User: The target is a phage virion morphogenesis protein from Oscillatoriales.

Target sequence: MIKISVDGKQLKRDVGLVRSRVSNLQPPLRGFGHYLEQETANQFNTETDPQGRRWAELKPSTLQQKRAKGYPDDILTATGEMRSTVYSVATKRSLEFGIRDPKARWHQHGTSKMPQRQIIGITPKRLKYGSKLIKVWIVGRRR

Starting binder: ESDSDYPIHSSSEGFLIFGILDEKEGTIFFRAFNIDDFSDKKKEILEELKKKYKVSDYSSFSSSQAKELYEALKKA

Structure prediction before any mutation:
């Protein structure tokens, strides 16, 4: 049986507060955006993809091959520039999260000559965190 | 393979959250839908897909099933 005990019927007892919160999710979405930015910064610090796998371990032979062919490896060593362009923008019902540096696009997908190194992504764990923020916002911390 | 939509997470608050990766822009767009605000047509779509995939909980949809639901809800 699914726990649906906090559907809209229980929340209507605080009608004005609940209506304001269900119609405006910007506060929890801002928090979700901040969380995603922090998680992405941690990925740069540990050189891992959103799932926690190290970038070097994803394609070690490809990295060695690119160095042997003289392809630049320094795009990821300039992490300060890419990291500083990670952003999020929240509205009442949406959140945009991404990275503005065009170099990130090449790593995100990889090319025939450059291995994929995912920077921007979402996982079930991260999505569940965002859903929990919305849940706490709507239900509130009323004592 | 390619990046895909993330699973729907149906909470007890009656919201659906979709995450759509825009690979060209390197962004993820999250959209939250309040199920209580659904039109009758959107409610029919949701119930039809739950029956089609034999699930009773929206959090049980796979990523491809969630994408189908999201696209159908957008059209309605």
């Amino acid at each position: 049986m699914i726990k649906i005990s906090v559907d809209g019927k229980q929340l209507k007892r605080d009608v004005g507060l609940v209506r304001s919160r269900v119609s405006n999710l910007q506060p929890p979405l801002r928090g979700f955006g901040h969380y995603l930015e922090q998680e992405t910064a941690n990925q740069f610090n540990t050189e891992t993809d959103p799932q926690g796998r190290r970038w070097a371990e994803l394609k070690p032979s490809t990295l060695q091959q690119k160095r042997a062919k003289g392809y630049p490896d320094d795009i990821l060593t300039a992490t300060g520039e890419m990291r500083s362009t990670v952003y999020s923008v929240a509205t009442k019902r949406s959140l945009e999260f991404g990275i503005r540096d065009p170099k990130a696009r090449w790593h995100q997908h990889g090319t025939s000559k450059m291995p994929q190194r995912q920077i921007i992504g979402i996982t079930p764990k991260r999505l569940k965190y965002g859903s929990k923020l919305i849940k706490v916002w709507i239900v509130g911390r009323r004592r | 393979e390619s990046d895909s939509d993330y699973p729907i997470h149906s909470s007890s608050e009656g919201f659906l959250i979709f995450g759509i990766l825009d690979e060209k822009e390197g962004t993820i767009f999250f959209r939250a839908f309040n199920i209580d605000d659904f039109s009758d047509k959107k409610k029919e779509i949701l119930e039809e897909l739950k029956k089609k995939y034999k699930v009773s909980d929206y959090s049980s949809f796979s990523s491809s099933q969630a994408k189908e639901l999201y696209e159908a809800l957008k059209k309605a």

Reply: All structures and effects on binding here are a model's predictions, and none is measured.

User: Would E1Q/A32L make this binder worse or better at binding the target?

Reply: Better, by prediction. On the binder's third strand, Ala32 offers only a backbone hydrogen bond to target Arg93. Leucine keeps it and reaches target Leu29 and Ile134, plausibly filling hydrophobic space that alanine leaves empty. Binder Ile8 also gains target Ile122 and Leu127, while Gln1 just grazes the target. Neither mutation is isolated, but both carry forward into the template, the best design so far.

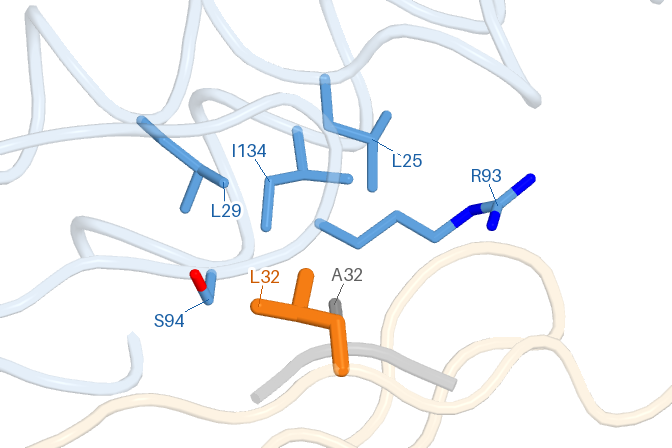
A32L, with the old side chain gray, the new one orange, and target residues including Leu29, Arg93 and Ile134 blue. The close-ups each come from a single predicted structure, whose polar contacts are dashed; a bond that most other predictions lack is treated as absent in the text.

User: Is E25F/G26D something I'd regret ordering?

Reply: Not really; predicted binding is about unchanged. In the binder, Asp26 hydrogen-bonds to target His109 and the Arg105 backbone, but gives up glycine's backbone bond to target Ile99. Phe25 stays peripheral. The binder shifts and loses its Ile8 and Glu23 contacts, so gains and losses may cancel. The template stays.

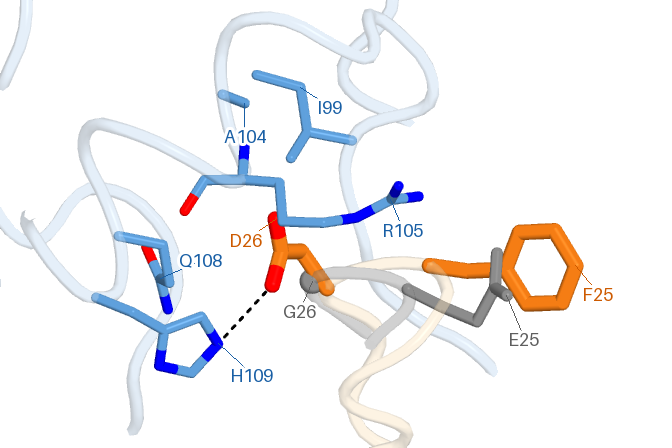
G26D and E25F beside target Ile99, Arg105, Gln108 and His109.

User: What is the impact of Q1Y/F15S/R31D on binding strength?

Reply: Predicted strength decreases, and the binder can't be placed reliably. Phe15, on its second strand, normally lies against target Val22, Leu25 and Ile138, a greasy patch that small, polar serine would leave uncovered. That is a likely cause, since binder Gln1 and Arg31 have only marginal contact, but the three aren't separated.

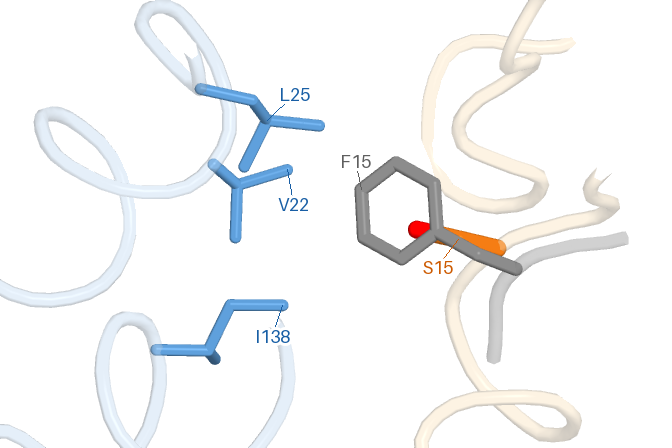
F15S with target Val22, Leu25 and Ile138.

User: Is L21F/R31G bad news for binding?

Reply: Yes, the prediction is worse. Phe21, on the binder's second strand, reaches target Ile120, where leucine has no lasting contact. However, the backbone bond from binder Gly26 to target Ile99 disappears, as do the binder's Ile8 contacts. The larger ring may displace its neighbors, or flexible Gly31 may loosen the third strand.

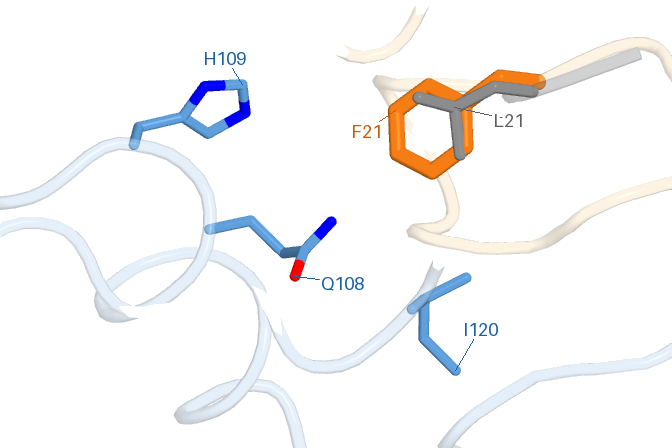
L21F near target Gln108, His109 and Ile120.

User: What's your best estimate for S12N/I28H/L32K: does it strengthen, weaken or preserve binding?

Reply: It weakens it greatly, by this estimate, leaving no dependable arrangement. In the template, Ile28 nestles against target Phe97, Ile120, Gly121 and Ile122, and Leu32 against target Leu29 and Ile134. Polar histidine and charged lysine probably suit those nonpolar sites poorly. Asn12 might also disturb the binder loop's hydrogen bonds to the target backbone at Ser131 and Lys135.

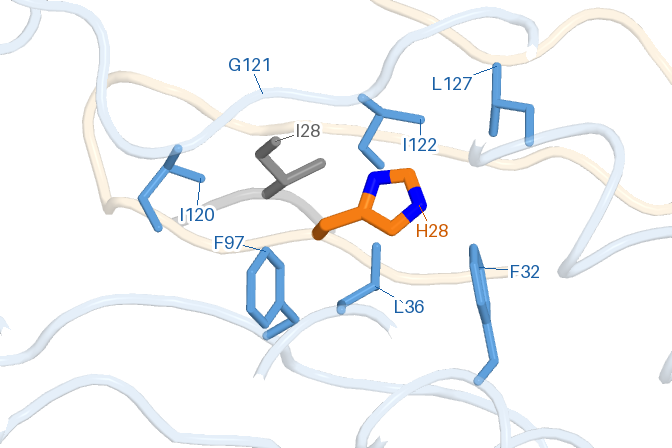
I28H among target Phe97, Ile120, Gly121 and Ile122.

User: Does F30Y/R31W/L32Q raise, lower or preserve binding?

Reply: It lowers predicted binding sharply, and the complex becomes uncertain. Binder Phe30 sits among target Phe32, Leu36, Leu95 and Ile122, where tyrosine's hydroxyl may find no partner. Gln32 makes a neighboring contact polar, and Trp31 adds bulk at the interface's edge. The blame can't be divided among them.

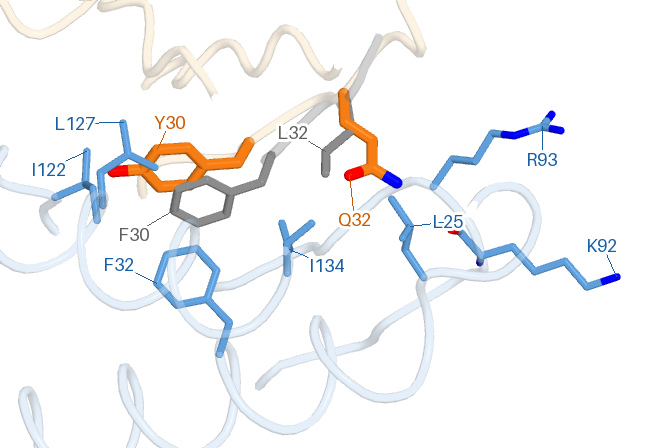
F30Y and L32Q overlaid on the template's pose, with target Leu25, Phe32, Ile122 and Ile134.

User: Hypothetically, would E13R/L32F make binding worse or better?

Reply: Worse, in the model. Binder Phe32 touches target Leu25 and Ser94 as well as Leu29 and Ile134, but loses the backbone bond to Arg93, perhaps because the ring crowds the strand. In the binder's loop, Arg13 leaves glutamate's place beside target Lys135 and Val139 for Ile4, possibly repelled by the lysine. Binder Ile8 also loses its contacts.

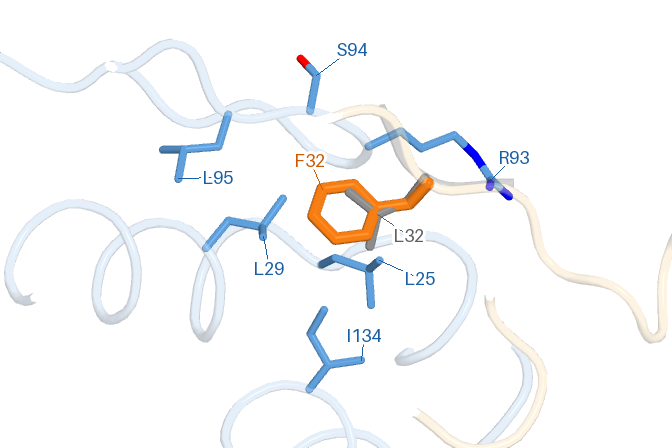
L32F with target Leu25, Leu29, Arg93, Ser94 and Ile134.

User: Would I regret ordering Q1Y/I8L/I28M?

Reply: Probably; binding is expected to get worse. Binder Met28 retains isoleucine's contacts, but Leu8, on the first strand, no longer holds target Ile122 and Leu127. Tyr1 makes no lasting contact, and binder Ile17 and Glu23 lose contacts too. Isoleucine's branching near the backbone favors strands, so these replacements may cost shape despite staying hydrophobic.

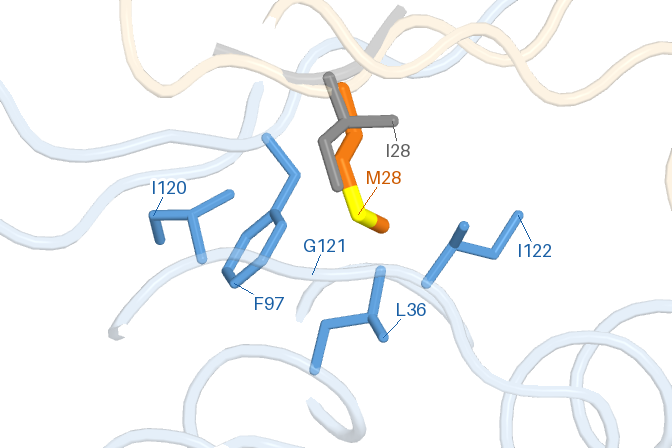
I28M with target Phe97, Ile120, Gly121 and Ile122.

User: How does E25D/F30G affect binding strength?

Reply: Computed strength falls steeply, with no trustworthy placement of the binder. Gly30 removes the ring that fills the target's hydrophobic pocket and makes the strand floppier where it pairs with target Leu95. That seems more consequential than shortening binder Glu25, which only skims target Ile99 and Arg105.

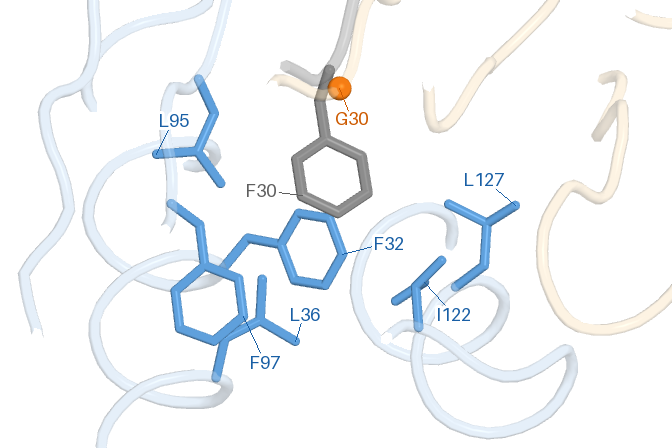
F30G overlaid on the template's pose, with target Phe32, Leu36, Leu95 and Ile122.

User: May I ask whether E23Y/E25Y/N34Q is bad news?

Reply: It's predicted to be neither good nor bad. In the binder's loop, Tyr23 loses glutamate's contact with target His109, and Tyr25 stays marginal. On the third strand, Gln34 reaches target Leu25, whereas asparagine only brushes Val22. The binder sits differently, so this is more than a local exchange. The template stays.

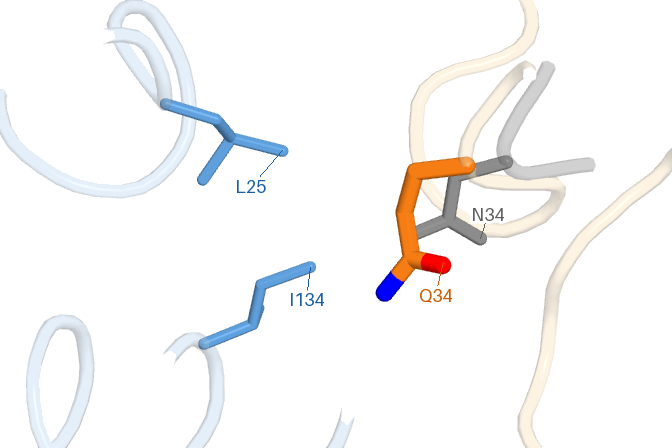
N34Q near target Leu25 and Ile134, with the old binder overlaid on the new pose.

User: By your estimate, does D5N/S12A strengthen, weaken or preserve binding?

Reply: It roughly preserves it, by this estimate. Binder Ala12 lacks serine's hydroxyl and loses the hydrogen bonds to the target backbone, while position 5 stays out of contact. Binder Glu13 gains target Ile138, and Glu25 forms a salt bridge with target Arg105, which may compensate. Neither mutation is kept.

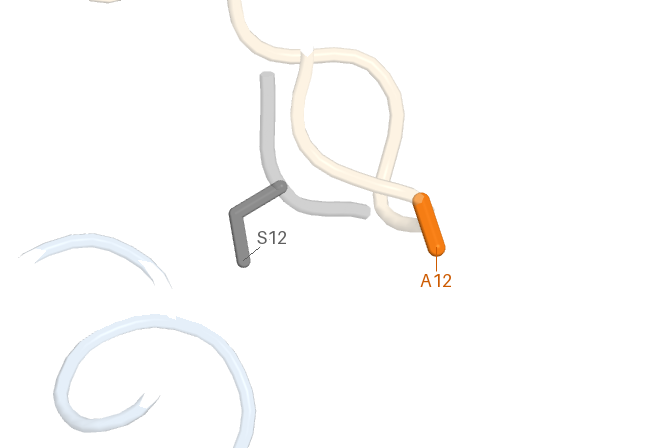
S12A with the old binder overlaid on the new pose, and no target residue close enough to draw.

User: Indicate whether I28L/F30M raises, lowers or preserves binding.

Reply: It lowers it, according to the prediction, and the binding arrangement is in doubt. Both binder residues normally face the hydrophobic surface around target Ile122. Leucine branches differently from isoleucine, and flexible methionine lacks phenylalanine's flat ring, suggesting that this surface needs a particular shape as well as greasiness.

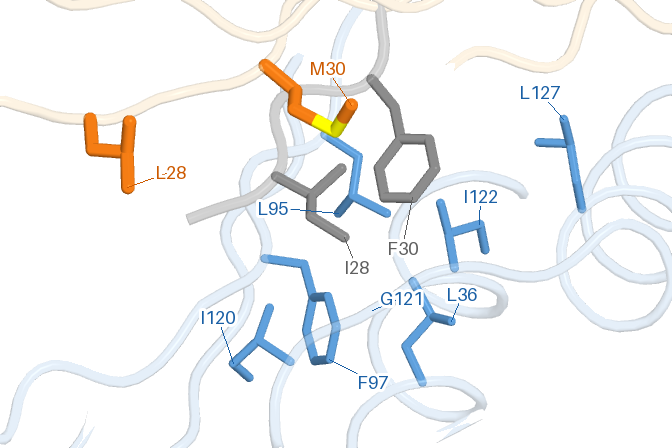
F30M and I28L overlaid on the template's pose, with target Leu36, Leu95, Phe97 and Ile122.

User: Would P7Q/S11K/G26A leave the binder worse or better at binding?

Reply: Much better, by prediction. Binder Ala26 keeps glycine's backbone bond to target Ile99, which Asp26 loses, and its methyl group meets target Ala104 and Arg105. On the first strand, Gln7 touches target Ile122 and hydrogen-bonds to its backbone, where proline has no lasting contact. Lys11 finds no partner.

Binder Leu21 also gains target Ile120, and Glu23 trades target His109 for a hydrogen bond to Gln108, though Ile28 loses side-chain contact with target Phe97. Positions 7 and 26 probably matter most, but neither is isolated. This becomes the template.

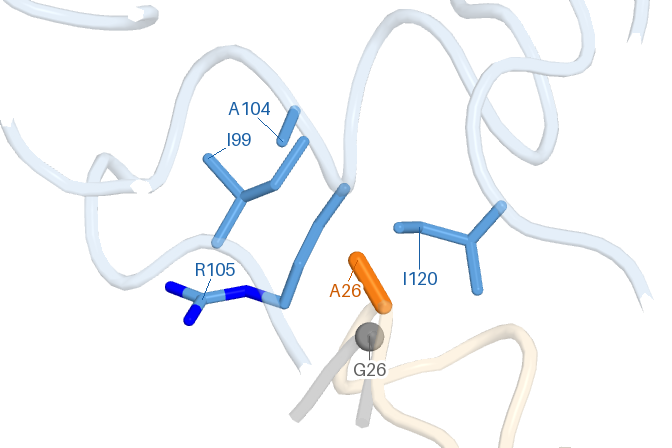
G26A with target Ile99, Ala104, Arg105 and Ile120.

User: Is K11S/K41E an order I'd regret?

Reply: No, it improves predicted binding and becomes the template. The restored Ser11 only grazes target Ser131, and position 41, in a binder helix, has no lasting contact either way. Binder Glu13 gains target Ile138, and Phe15 gains target Ile134. Removing positive charge might suit this lysine- and arginine-rich target, but the mutated residues' contacts don't explain the gain.

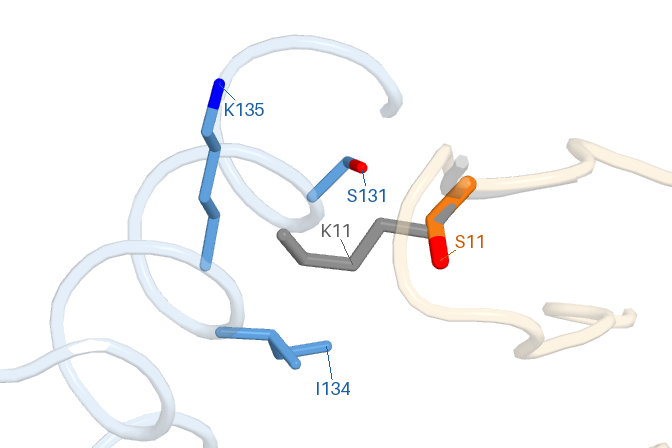
K11S near target Ser131, Ile134 and Lys135.

User: Identify the impact of L21K/E23S/E25Y on binding strength.

Reply: Modelled strength decreases. Binder Lys21 gives up leucine's hydrophobic contact with target Ile120 and Ile122, Ser23 loses the hydrogen bond to target Gln108, and Tyr25 can't form the salt bridge with target Arg105. Tyrosines at 23 and 25 are tolerated in an earlier template, so Lys21 may matter most, or the loop may now contribute more.

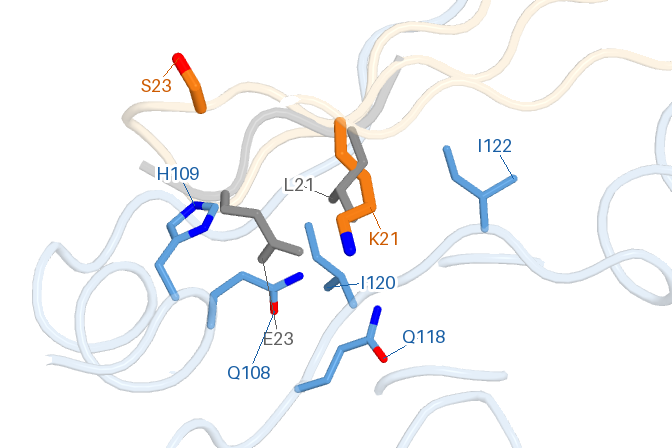
L21K and E23S with target Gln108, His109, Ile120 and Ile122.

User: Is H9Q/K24E/L32Q bad news for the binder?

Reply: No, the prediction is about level, and the template stays. Binder Gln32 loses target Leu29 and Ile134, but keeps Leu25 and the backbone bond to Arg93, and adds a further hydrogen bond to that arginine. Binder Gln9 keeps histidine's contact with target Leu127 and adds Lys128, while Glu24 remains peripheral. Glutamine is therefore tolerable at 32 here, which hints that F30Y or R31W drives the earlier loss involving L32Q.

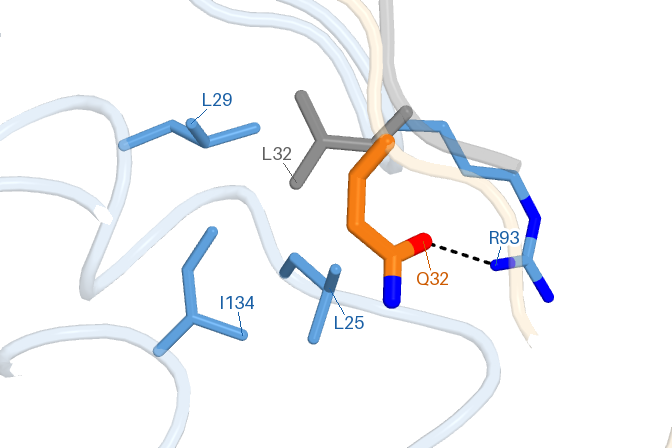
L32Q with target Leu25, Leu29, Arg93 and Ile134.

User: Could you estimate whether D5S/E13L/R31L strengthens, weakens or preserves binding?

Reply: It weakens it greatly, by this estimate, and no reliable complex emerges. Leu13 removes the binder's negative charge beside target Lys135 and Ile138. Binder Asp5 and Arg31 touch the target only lightly, so the contacts hardly explain so large a loss. Every design replacing Glu13 or Arg31 fares worse, though always alongside other mutations.

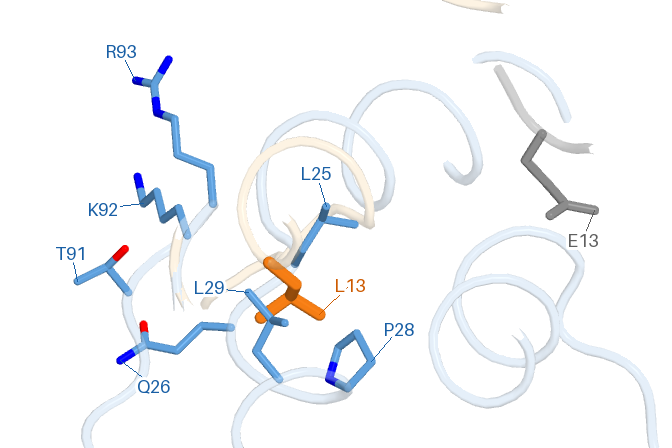
E13L overlaid on the template's pose, with target Leu25, Pro28, Leu29 and Arg93.

User: Which design is best overall, and what does this target want?

Reply: The template carrying E1Q/P7Q/G26A/A32L/K41E is best. It is predicted to bind far better than the start, with a confidently modelled interface.

Final sequence: QSDSDYQIHSSSEGFLIFGILDEKEATIFFRLFNIDDFSDEKKEILEELKKKYKVSDYSSFSSSQAKELYEALKKA

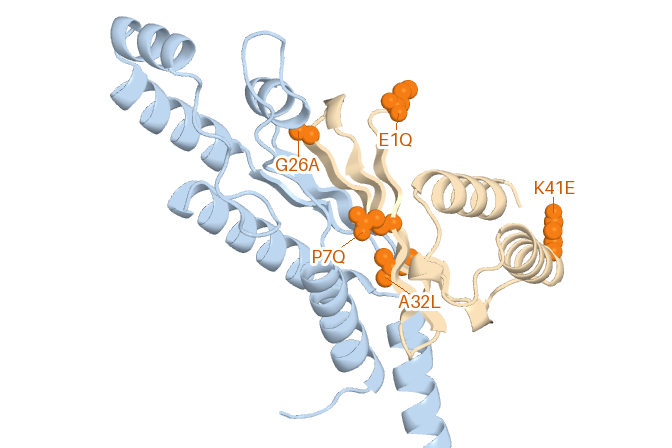
The final complex, with the target pale blue, the binder pale orange and side chains differing from the start as orange spheres.

The predictions favor a binder strand whose positions 26, 28, 30 and 32 pair through the backbone with target Ile99, Phe97, Leu95 and Arg93. Along it, they favor small alanine at 26, branched isoleucine at 28, phenylalanine in the hydrophobic pocket at 30, and leucine at 32, where glutamine can also serve.

Around that strand, they favor binder Phe15 against target Val22, Leu25, Ile134 and Ile138, and binder Leu21 against target Ile120 and Ile122. At the edges, they favor binder Gln7 bonding to the target's Ile122 backbone, and glutamates at 13, 23 and 25 facing target Lys135, Gln108 and Arg105, although the last two appear more replaceable.

They argue against shrinking the binder's Phe15 or Phe30, reshaping Ile28 or Phe30, putting lysine or phenylalanine at 21 or 32, and replacing Glu13 or Arg31. Because every design combines mutations, each single-position preference remains an inference.